# Substitutions in a nanobody against a Pontibacter TTHB210-like protein

The target is a TTHB210-like domain-containing protein from Pontibacter, possibly just one domain of it: MLSLVMLFSGCDDYDDKTSPLANQTIHGKTIHVGEGTAYSWATFDEAGNPAAVGVRFSEQAVNTLPQQDNSEGHGHMIYYEMELPQEIMQQTPFKHIVMDWNPMGHPPALYELPHFDAHFYMISSAERKAIGDEVSDPKLMIEPAPRYLPADYIDVQVNVPQMGKHWVDRHSPELNGEKFTQTMIYGSYDGRVIFFEPMYTVEYLQSKPDDTFDLKQPEEFQQKGLYYPTRYGFYYDADKKEYVIWLDNMQLK

The starting design is a 121-residue nanobody: QVQLQESGGGLVQPGGSLRLSCAASGRTLSTLAVSWFRQAPGKEREFVAVAGRTGGSDFYADSVQGRFTVSRDDAKNTVYLQMNSLKPEDTAVYYCAIVTTTSSGRLTDYWGQGTQVTVSA

Folding the sequences together gives this model.
Amino acid sequence: MLSLVMLFSGCDDYDDKTSPLANQTIHGKTIHVGEGTAYSWATFDEAGNPAAVGVRFSEQAVNTLPQQDNSEGHGHMIYYEMELPQEIMQQTPFKHIVMDWNPMGHPPALYELPHFDAHFYMISSAERKAIGDEVSDPKLMIEPAPRYLPADYIDVQVNVPQMGKHWVDRHSPELNGEKFTQTMIYGSYDGRVIFFEPMYTVEYLQSKPDDTFDLKQPEEFQQKGLYYPTRYGFYYDADKKEYVIWLDNMQLK
Amino acid sequence: QVQLQESGGGLVQPGGSLRLSCAASGRTLSTLAVSWFRQAPGKEREFVAVAGRTGGSDFYADSVQGRFTVSRDDAKNTVYLQMNSLKPEDTAVYYCAIVTTTSSGRLTDYWGQGTQVTVSA
């Protein structure tokens, strides 16, 4: 006869089984790009933790974009801002995505091929738009302490208003005598890392990739208690005729 | 008008040294990082080094780390690439470059004409 009221708690089971985000995929609002579409998306693992964040955009968009810009130097003349699902913003540093179309590339000259940039911003759209040039806004030039950037990332003097200060991987193929296809850029403002930016050429996308790469990590992250990606990738979804660019393998920092 | 001019290239034996100069007119270099690139025949340009703006950091490609050093002389508006322990694979045209914003606020790069470095027995 058991006289002990043992509470073999169902709380352990209830907590583990009730996350509303478990195995979910959530989409941002669809936008128009050329004659096609794009949207942001986020996924969550079986425990409801952030797993991936990315962009999908249609092959039709790539095939119908303008082939010239203003051509008076370089800036982002053509860009597409995408909101992120609220659920991913609450657990990651990311606040919005901007995809830039560069029909003639941009400086420095090794990036002067038709390509896209996808900025995964860690600041709000309003904060991004407030970033001035190096004269009007000296904070643009303030570098993060070395521990907040991967050791291989170097400053090649690409500092852009409404975007940030750019850092490139000195080991990237395009810096080491190979043709530019895809690369990963870190961005900063006021000593803080504010974006990850995969860049990828039209030619690379047309190869219909199914590729993943390590996202080089800093020694330390500035914003604590958030999920940060450790990989990025490119995929062509033949069923939907869409390109997929994403960050994944999220780790709590 | 911004112009960059490289000089100091030449023919040298393996193990030798050269010092390249990048002199600028029309823009002060002390506020800018200056990049060095090189290009061998039939190849794409490749990164060599960055001389950070005054007070900034310098960076090097792995292939030249420990052999090449950058320096600057702000009074002469000039950046240098000291190349030691030269190897045949260092044979290339060497370019300096800057990236800056024009008066209209647009990002632009400027490149010198290049200087030939040849390392052969």

Every structure and change in binding described here comes from computation, not experiment. Numbering is sequential along each chain, with no antibody scheme applied.

The binder uses both its framework and its three variable loops, the CDRs. Framework Phe37 and Phe47 lie against target Leu110, Ile154 and Leu175, while Asp62 forms a salt bridge with target Arg170. CDR1 meets target Gln157, CDR2 reaches target Met141 and Ile154, and CDR3 spans target Pro107 and Val158. This is the first working design.

Step 1. With tyrosine in place of CDR3 Asp109, binding probably deteriorates sharply. The aspartate rests against target Pro107 and Pro108 and hydrogen-bonds to the backbone of target Ala109. The variant has no reliable modelled pose, suggesting that this compact fit matters more than relieving repulsion from nearby target Glu112. Asp109 stays.

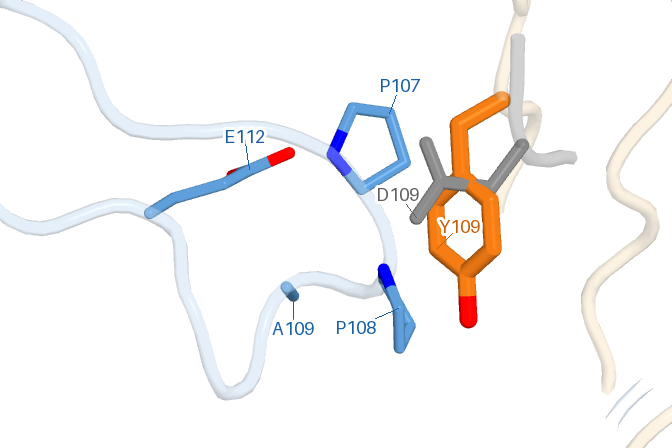
Tyrosine in place of Asp109 near target Pro107, Pro108, Ala109 and Glu112, with the old side chain gray, the new one orange and target residues blue. Dashes in these pictures mark polar contacts in a single prediction; the discussion ignores those that don't recur across predictions.

Step 2. With threonine in place of CDR2 Phe59 and arginine in place of Asp109, the binder is predicted to hold the target far less firmly. Phe59 normally covers target Ile154 and Asp155. Arginine might seem a good partner for target Glu112, but it cannot accept hydrogen bonds as aspartate does, and again no dependable pose emerges. Either substitution could be responsible, and neither is kept.

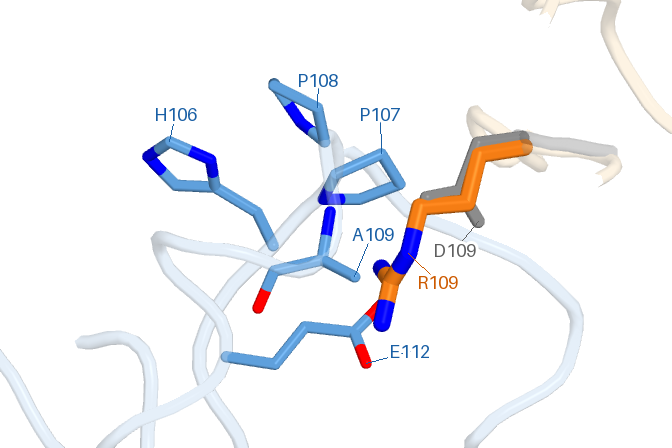
Arginine in place of Asp109, overlaid on the earlier design's pose, near target Pro107, Pro108, Ala109 and Glu112.

Step 3. What threonine in place of CDR2 Gly56 produces is tighter predicted binding. Glycine makes no lasting contact, whereas threonine reaches target Glu143. The added contact, or a less flexible loop, may outweigh a new approach between the positive charges of binder Arg53 and target Lys165. Thr56 joins the working design.

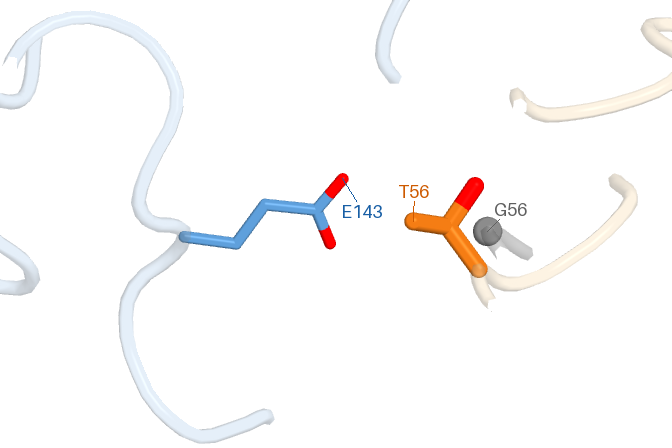
Threonine in place of Gly56 beside target Glu143.

Step 4. For the CDR3 variant with asparagine in place of Thr101 and proline in place of Arg106, binding probably deteriorates. Thr101 hydrogen-bonds to the backbone of target Asn159, which asparagine only brushes. Proline keeps arginine's contact with target Gly73 but not with target His76. Binder Val99 and Leu107 also lose packing, hinting at a shifted loop. Both substitutions are dropped.

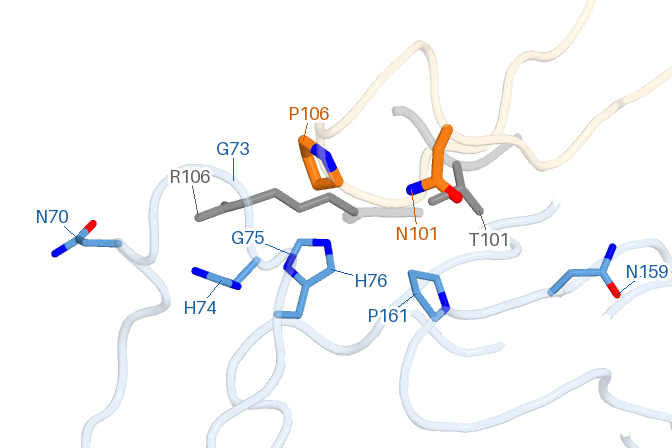
Proline in place of Arg106 and asparagine in place of Thr101, with target Gly73, His76, Asn159 and Pro161.

Step 5. With glycine in place of CDR2 Arg53 and tyrosine in place of CDR3 Val99, the modelled binder holds the target much less firmly. Glycine gives up arginine's packing and hydrogen bond to target Met141. Tyrosine leaves valine's site on target Gln157 and Val158 for target Pro108, which binder Asp109 no longer packs against. Lost anchoring and crowding are both plausible causes, and the pair is discarded.

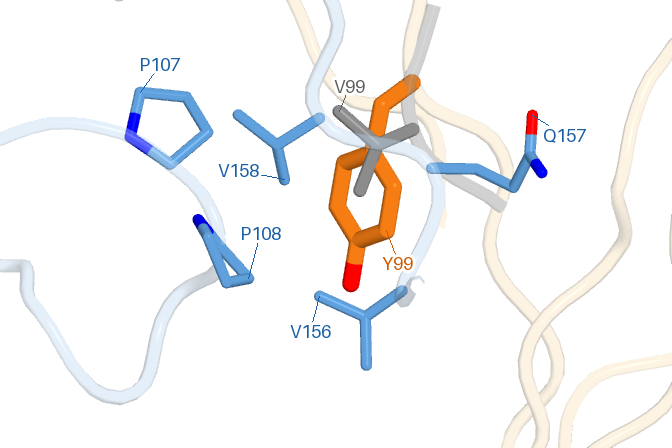
Tyrosine in place of Val99 among target Pro108, Gln157 and Val158.

Step 6. Leucine in place of CDR1 Ser35, together with glutamine in place of Arg106, produces tighter predicted binding. Serine hardly reaches target Val156, while leucine gives it a hydrophobic partner. Glutamine only grazes target Gly73 and Gly75, but binder Thr101 gains packing against target Asn159. The leucine contact is an appealing explanation, though its effect is not isolated. Both enter the working design.

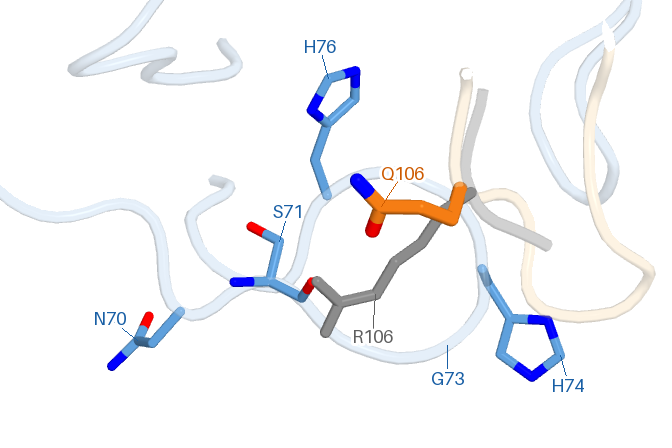
Glutamine in place of Arg106 near target Gly73, His74 and His76.

Step 7. With asparagine in place of Leu35 and tyrosine in place of Phe59, binding probably stays about the same. Asparagine trades packing against target Val156 for a hydrogen bond to its backbone, which may compensate. Tyrosine covers target Ile154 and Asp155 as phenylalanine does. The working design is unchanged.

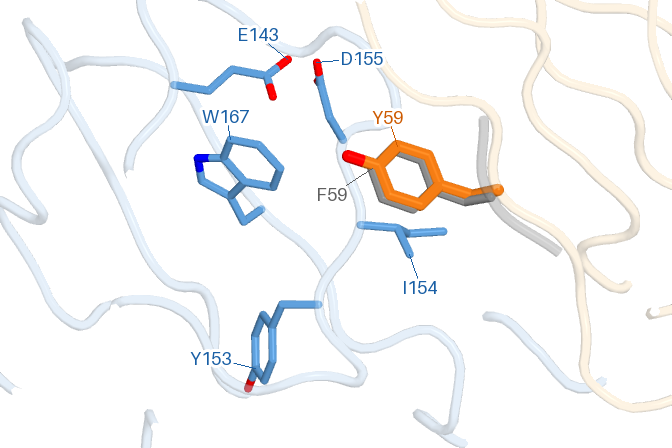
Tyrosine in place of Phe59 beside target Ile154 and Asp155.

Step 8. With isoleucine in place of Thr56 and tyrosine in place of CDR3 Leu107, the binder is expected to hold the target far less firmly. Both residues at 56 merely skim target Glu143. Tyrosine retains leucine's contacts with target His106, Pro107, Val158 and Val160, and its backbone bonds to that of target His74. However, binder Val99 loses packing with target Gln157, and binder Thr101 with target Asn159, so the larger ring may displace the loop. Neither substitution is kept.

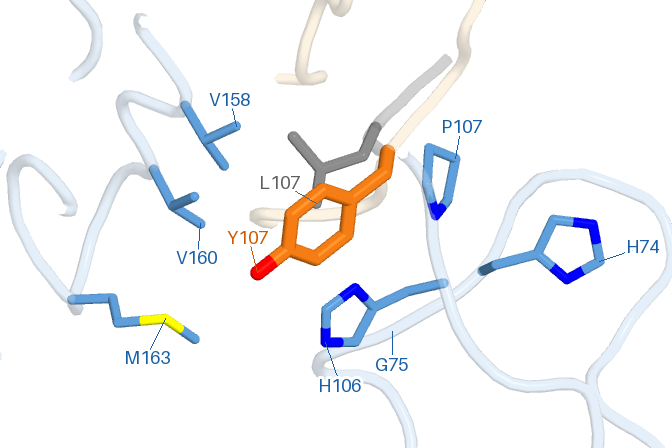
Tyrosine in place of Leu107 among target His74, His106, Pro107, Val158 and Val160.

Step 9. What tyrosine in place of Thr101 and aspartate in place of CDR3 Ser104 produce is essentially unaltered predicted binding. Tyrosine preserves the hydrogen bond to the backbone of target Asn159. Serine has no stable contact, and aspartate only brushes target Gly73. Binder Leu107 loses some packing, with no evident net cost. The working design stands.

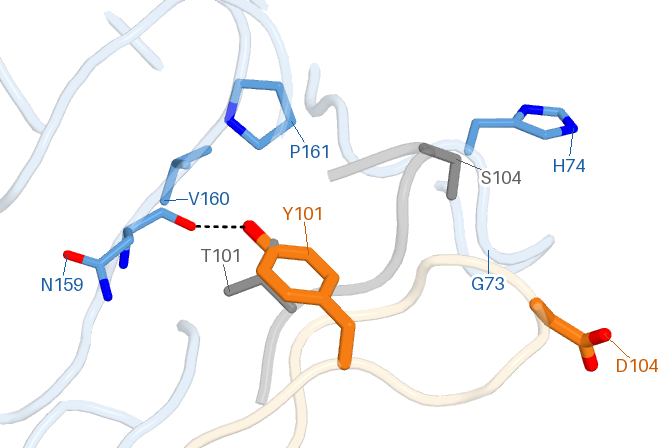
Tyrosine in place of Thr101 and aspartate in place of Ser104, with target Gly73, Asn159 and Val160.

Step 10. For the variant with aspartate in place of Thr56 and threonine in place of Val99, binding probably deteriorates greatly. Aspartate loses threonine's light contact with target Glu143, perhaps through charge repulsion. Thr99 resembles valine in shape but is more polar, and no longer sits snugly against target Gln157. Binder Thr101 also loses its bond to target Asn159. Both substitutions are dropped.

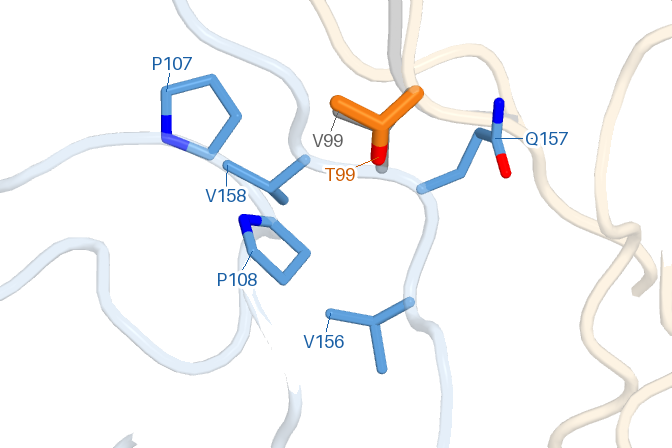
Threonine in place of Val99 near target Pro107, Pro108, Val156, Gln157 and Val158.

Step 11. With glutamate in place of CDR3 Gly105 and phenylalanine in place of Leu107, the computed hold on the target is much weaker. The light contact at 105 moves from target Val160 and Pro161 to target His76 and Met77. Phenylalanine exchanges target His106 for target Met77, and binder Val99 and Thr101 lose packing as in step 8. Either substitution could be reshaping the loop, and neither is retained.

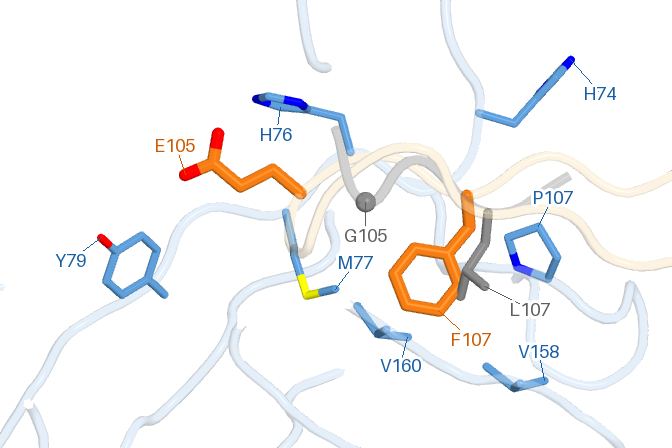
Phenylalanine in place of Leu107 and glutamate in place of Gly105, with target His76, Met77, Pro107, Val158 and Val160.

Step 12. Tryptophan in place of Phe59 produces little change in predicted binding. The larger ring keeps target Ile154 but leaves target Asp155. Binder Arg53 gains a salt bridge to target Glu143 while nearing target Lys165, and binder Leu32 takes over from Ala33 in packing against target Gln157. These exchanges seem to balance, and Phe59 stays.

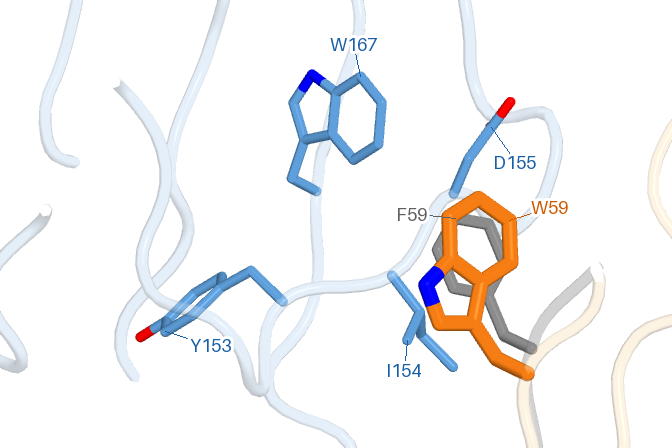
Tryptophan in place of Phe59 near target Ile154 and Asp155.

Step 13. With serine in place of Leu35 and phenylalanine in place of Gln106, binding probably deteriorates. Phenylalanine packs against target Gly73, His74 and Met77, more than glutamine does. Serine, however, leaves target Val156 almost untouched, and binder Thr101 loses its hold on target Asn159. The new aromatic contacts apparently do not offset these losses, and the pair is set aside.

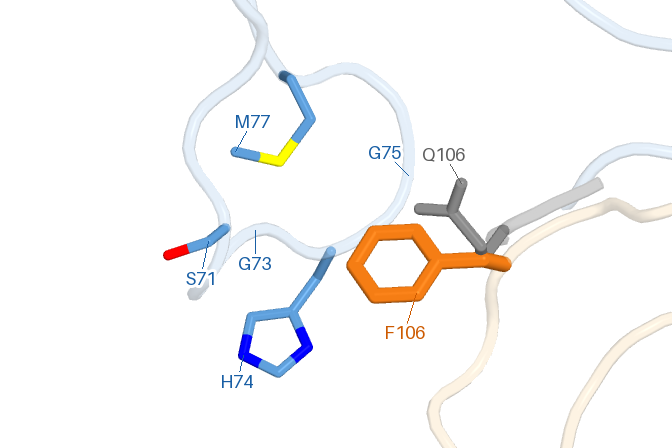
Phenylalanine in place of Gln106 beside target Gly73, His74 and Met77.

Step 14. With serine in place of Leu35 and valine in place of Thr101, the binder is predicted to hold the target less firmly. Packing against target Val156 fades again. Valine, lacking threonine's hydroxyl, makes no bond to target Asn159 and meets target Pro161 instead. Steps 13 and 14 share both losses, so they cannot tell us which matters more. The working design remains.

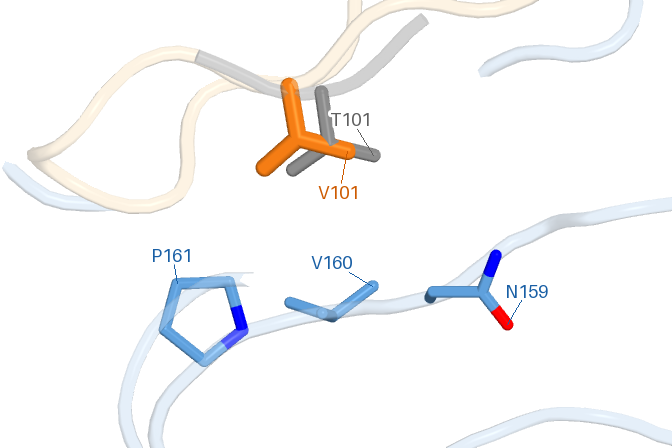
Valine in place of Thr101 near target Asn159, Val160 and Pro161.

Step 15. What methionine in place of Phe59 and phenylalanine in place of Leu107 produce is far weaker predicted binding. Flexible methionine fails to settle on target Ile154 and Asp155. Phe107 loses target Val158, and binder Val99 and Thr101 again lose packing. Every aromatic tried at 107 accompanies this pattern, which suggests a poor fit, although each comes with a second substitution. Both are discarded.

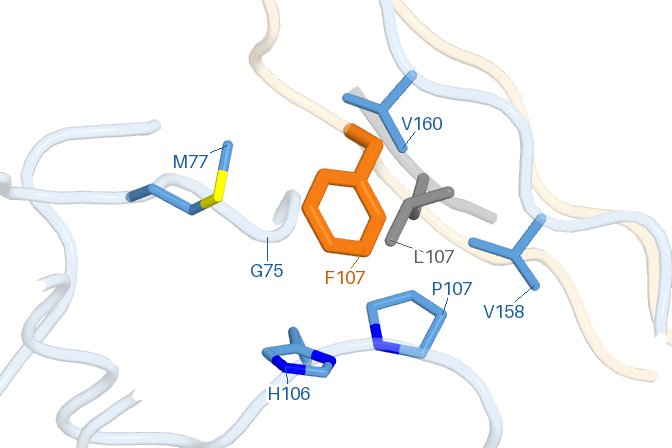
Phenylalanine in place of Leu107 among target His106, Pro107, Val158 and Val160.

Step 16. For the variant with serine in place of CDR1 Ala33 and tryptophan in place of Phe59, binding probably improves. Tryptophan again rests on target Ile154, with the same shifts in binder Leu32 and Arg53 as in step 12. Since tryptophan alone is roughly neutral, serine appears to make the difference, at least in its company. Alanine's packing against target Gln157 gives way to a hydrogen bond from the serine's backbone. Alanine makes that bond in the starting design too, so the contacts do not fully explain the gain. Both substitutions are kept.

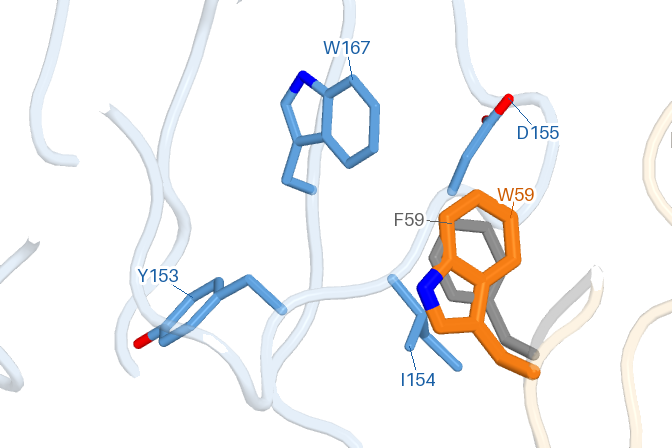
Tryptophan in place of Phe59 with target Tyr153, Ile154, Asp155 and Trp167.

The best design overall carries Ser33, Leu35, Thr56, Trp59 and Gln106. It has a confidently modelled interface and is predicted to bind far better than the starting design: QVQLQESGGGLVQPGGSLRLSCAASGRTLSTLSVLWFRQAPGKEREFVAVAGRTGTSDWYADSVQGRFTVSRDDAKNTVYLQMNSLKPEDTAVYYCAIVTTTSSGQLTDYWGQGTQVTVSA

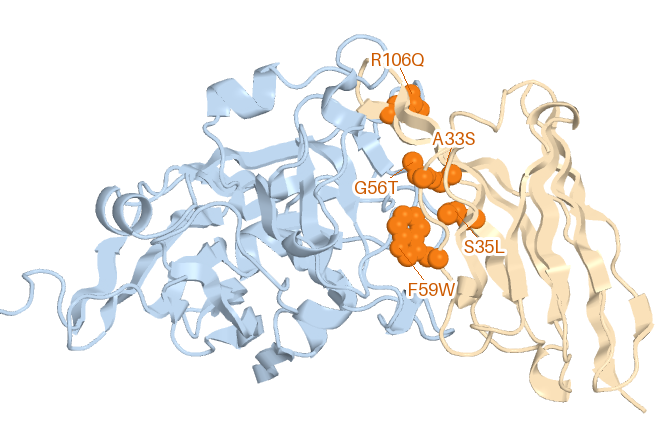
The final complex, with the target pale blue, the binder pale orange and the side chains that differ from the start as orange spheres.

The predictions favor a binder that follows the target from Ile154 to Val160. On the binder, that means an aromatic ring at 59 for target Ile154, serine at 33 beside target Gln157, and leucine, or perhaps asparagine, at 35 for target Val156. In CDR3 they favor valine at 99, a hydrogen-bonding residue at 101 for target Asn159, leucine at 107 between target Pro107 and Val160, and aspartate at 109 despite nearby target Glu112. Threonine is preferred to glycine at 56, and Arg53 ends up paired with target Glu143 and Asp155. The framework contacts of Phe37, Phe47 and Asp62 persist, though these residues are never varied.

The clearest substitution to avoid is tyrosine at 109. Evidence from paired substitutions also argues against arginine at 109, aromatics at 107, tyrosine or threonine at 99, glycine at 53, a return to serine at 35, and losing the ring at 59.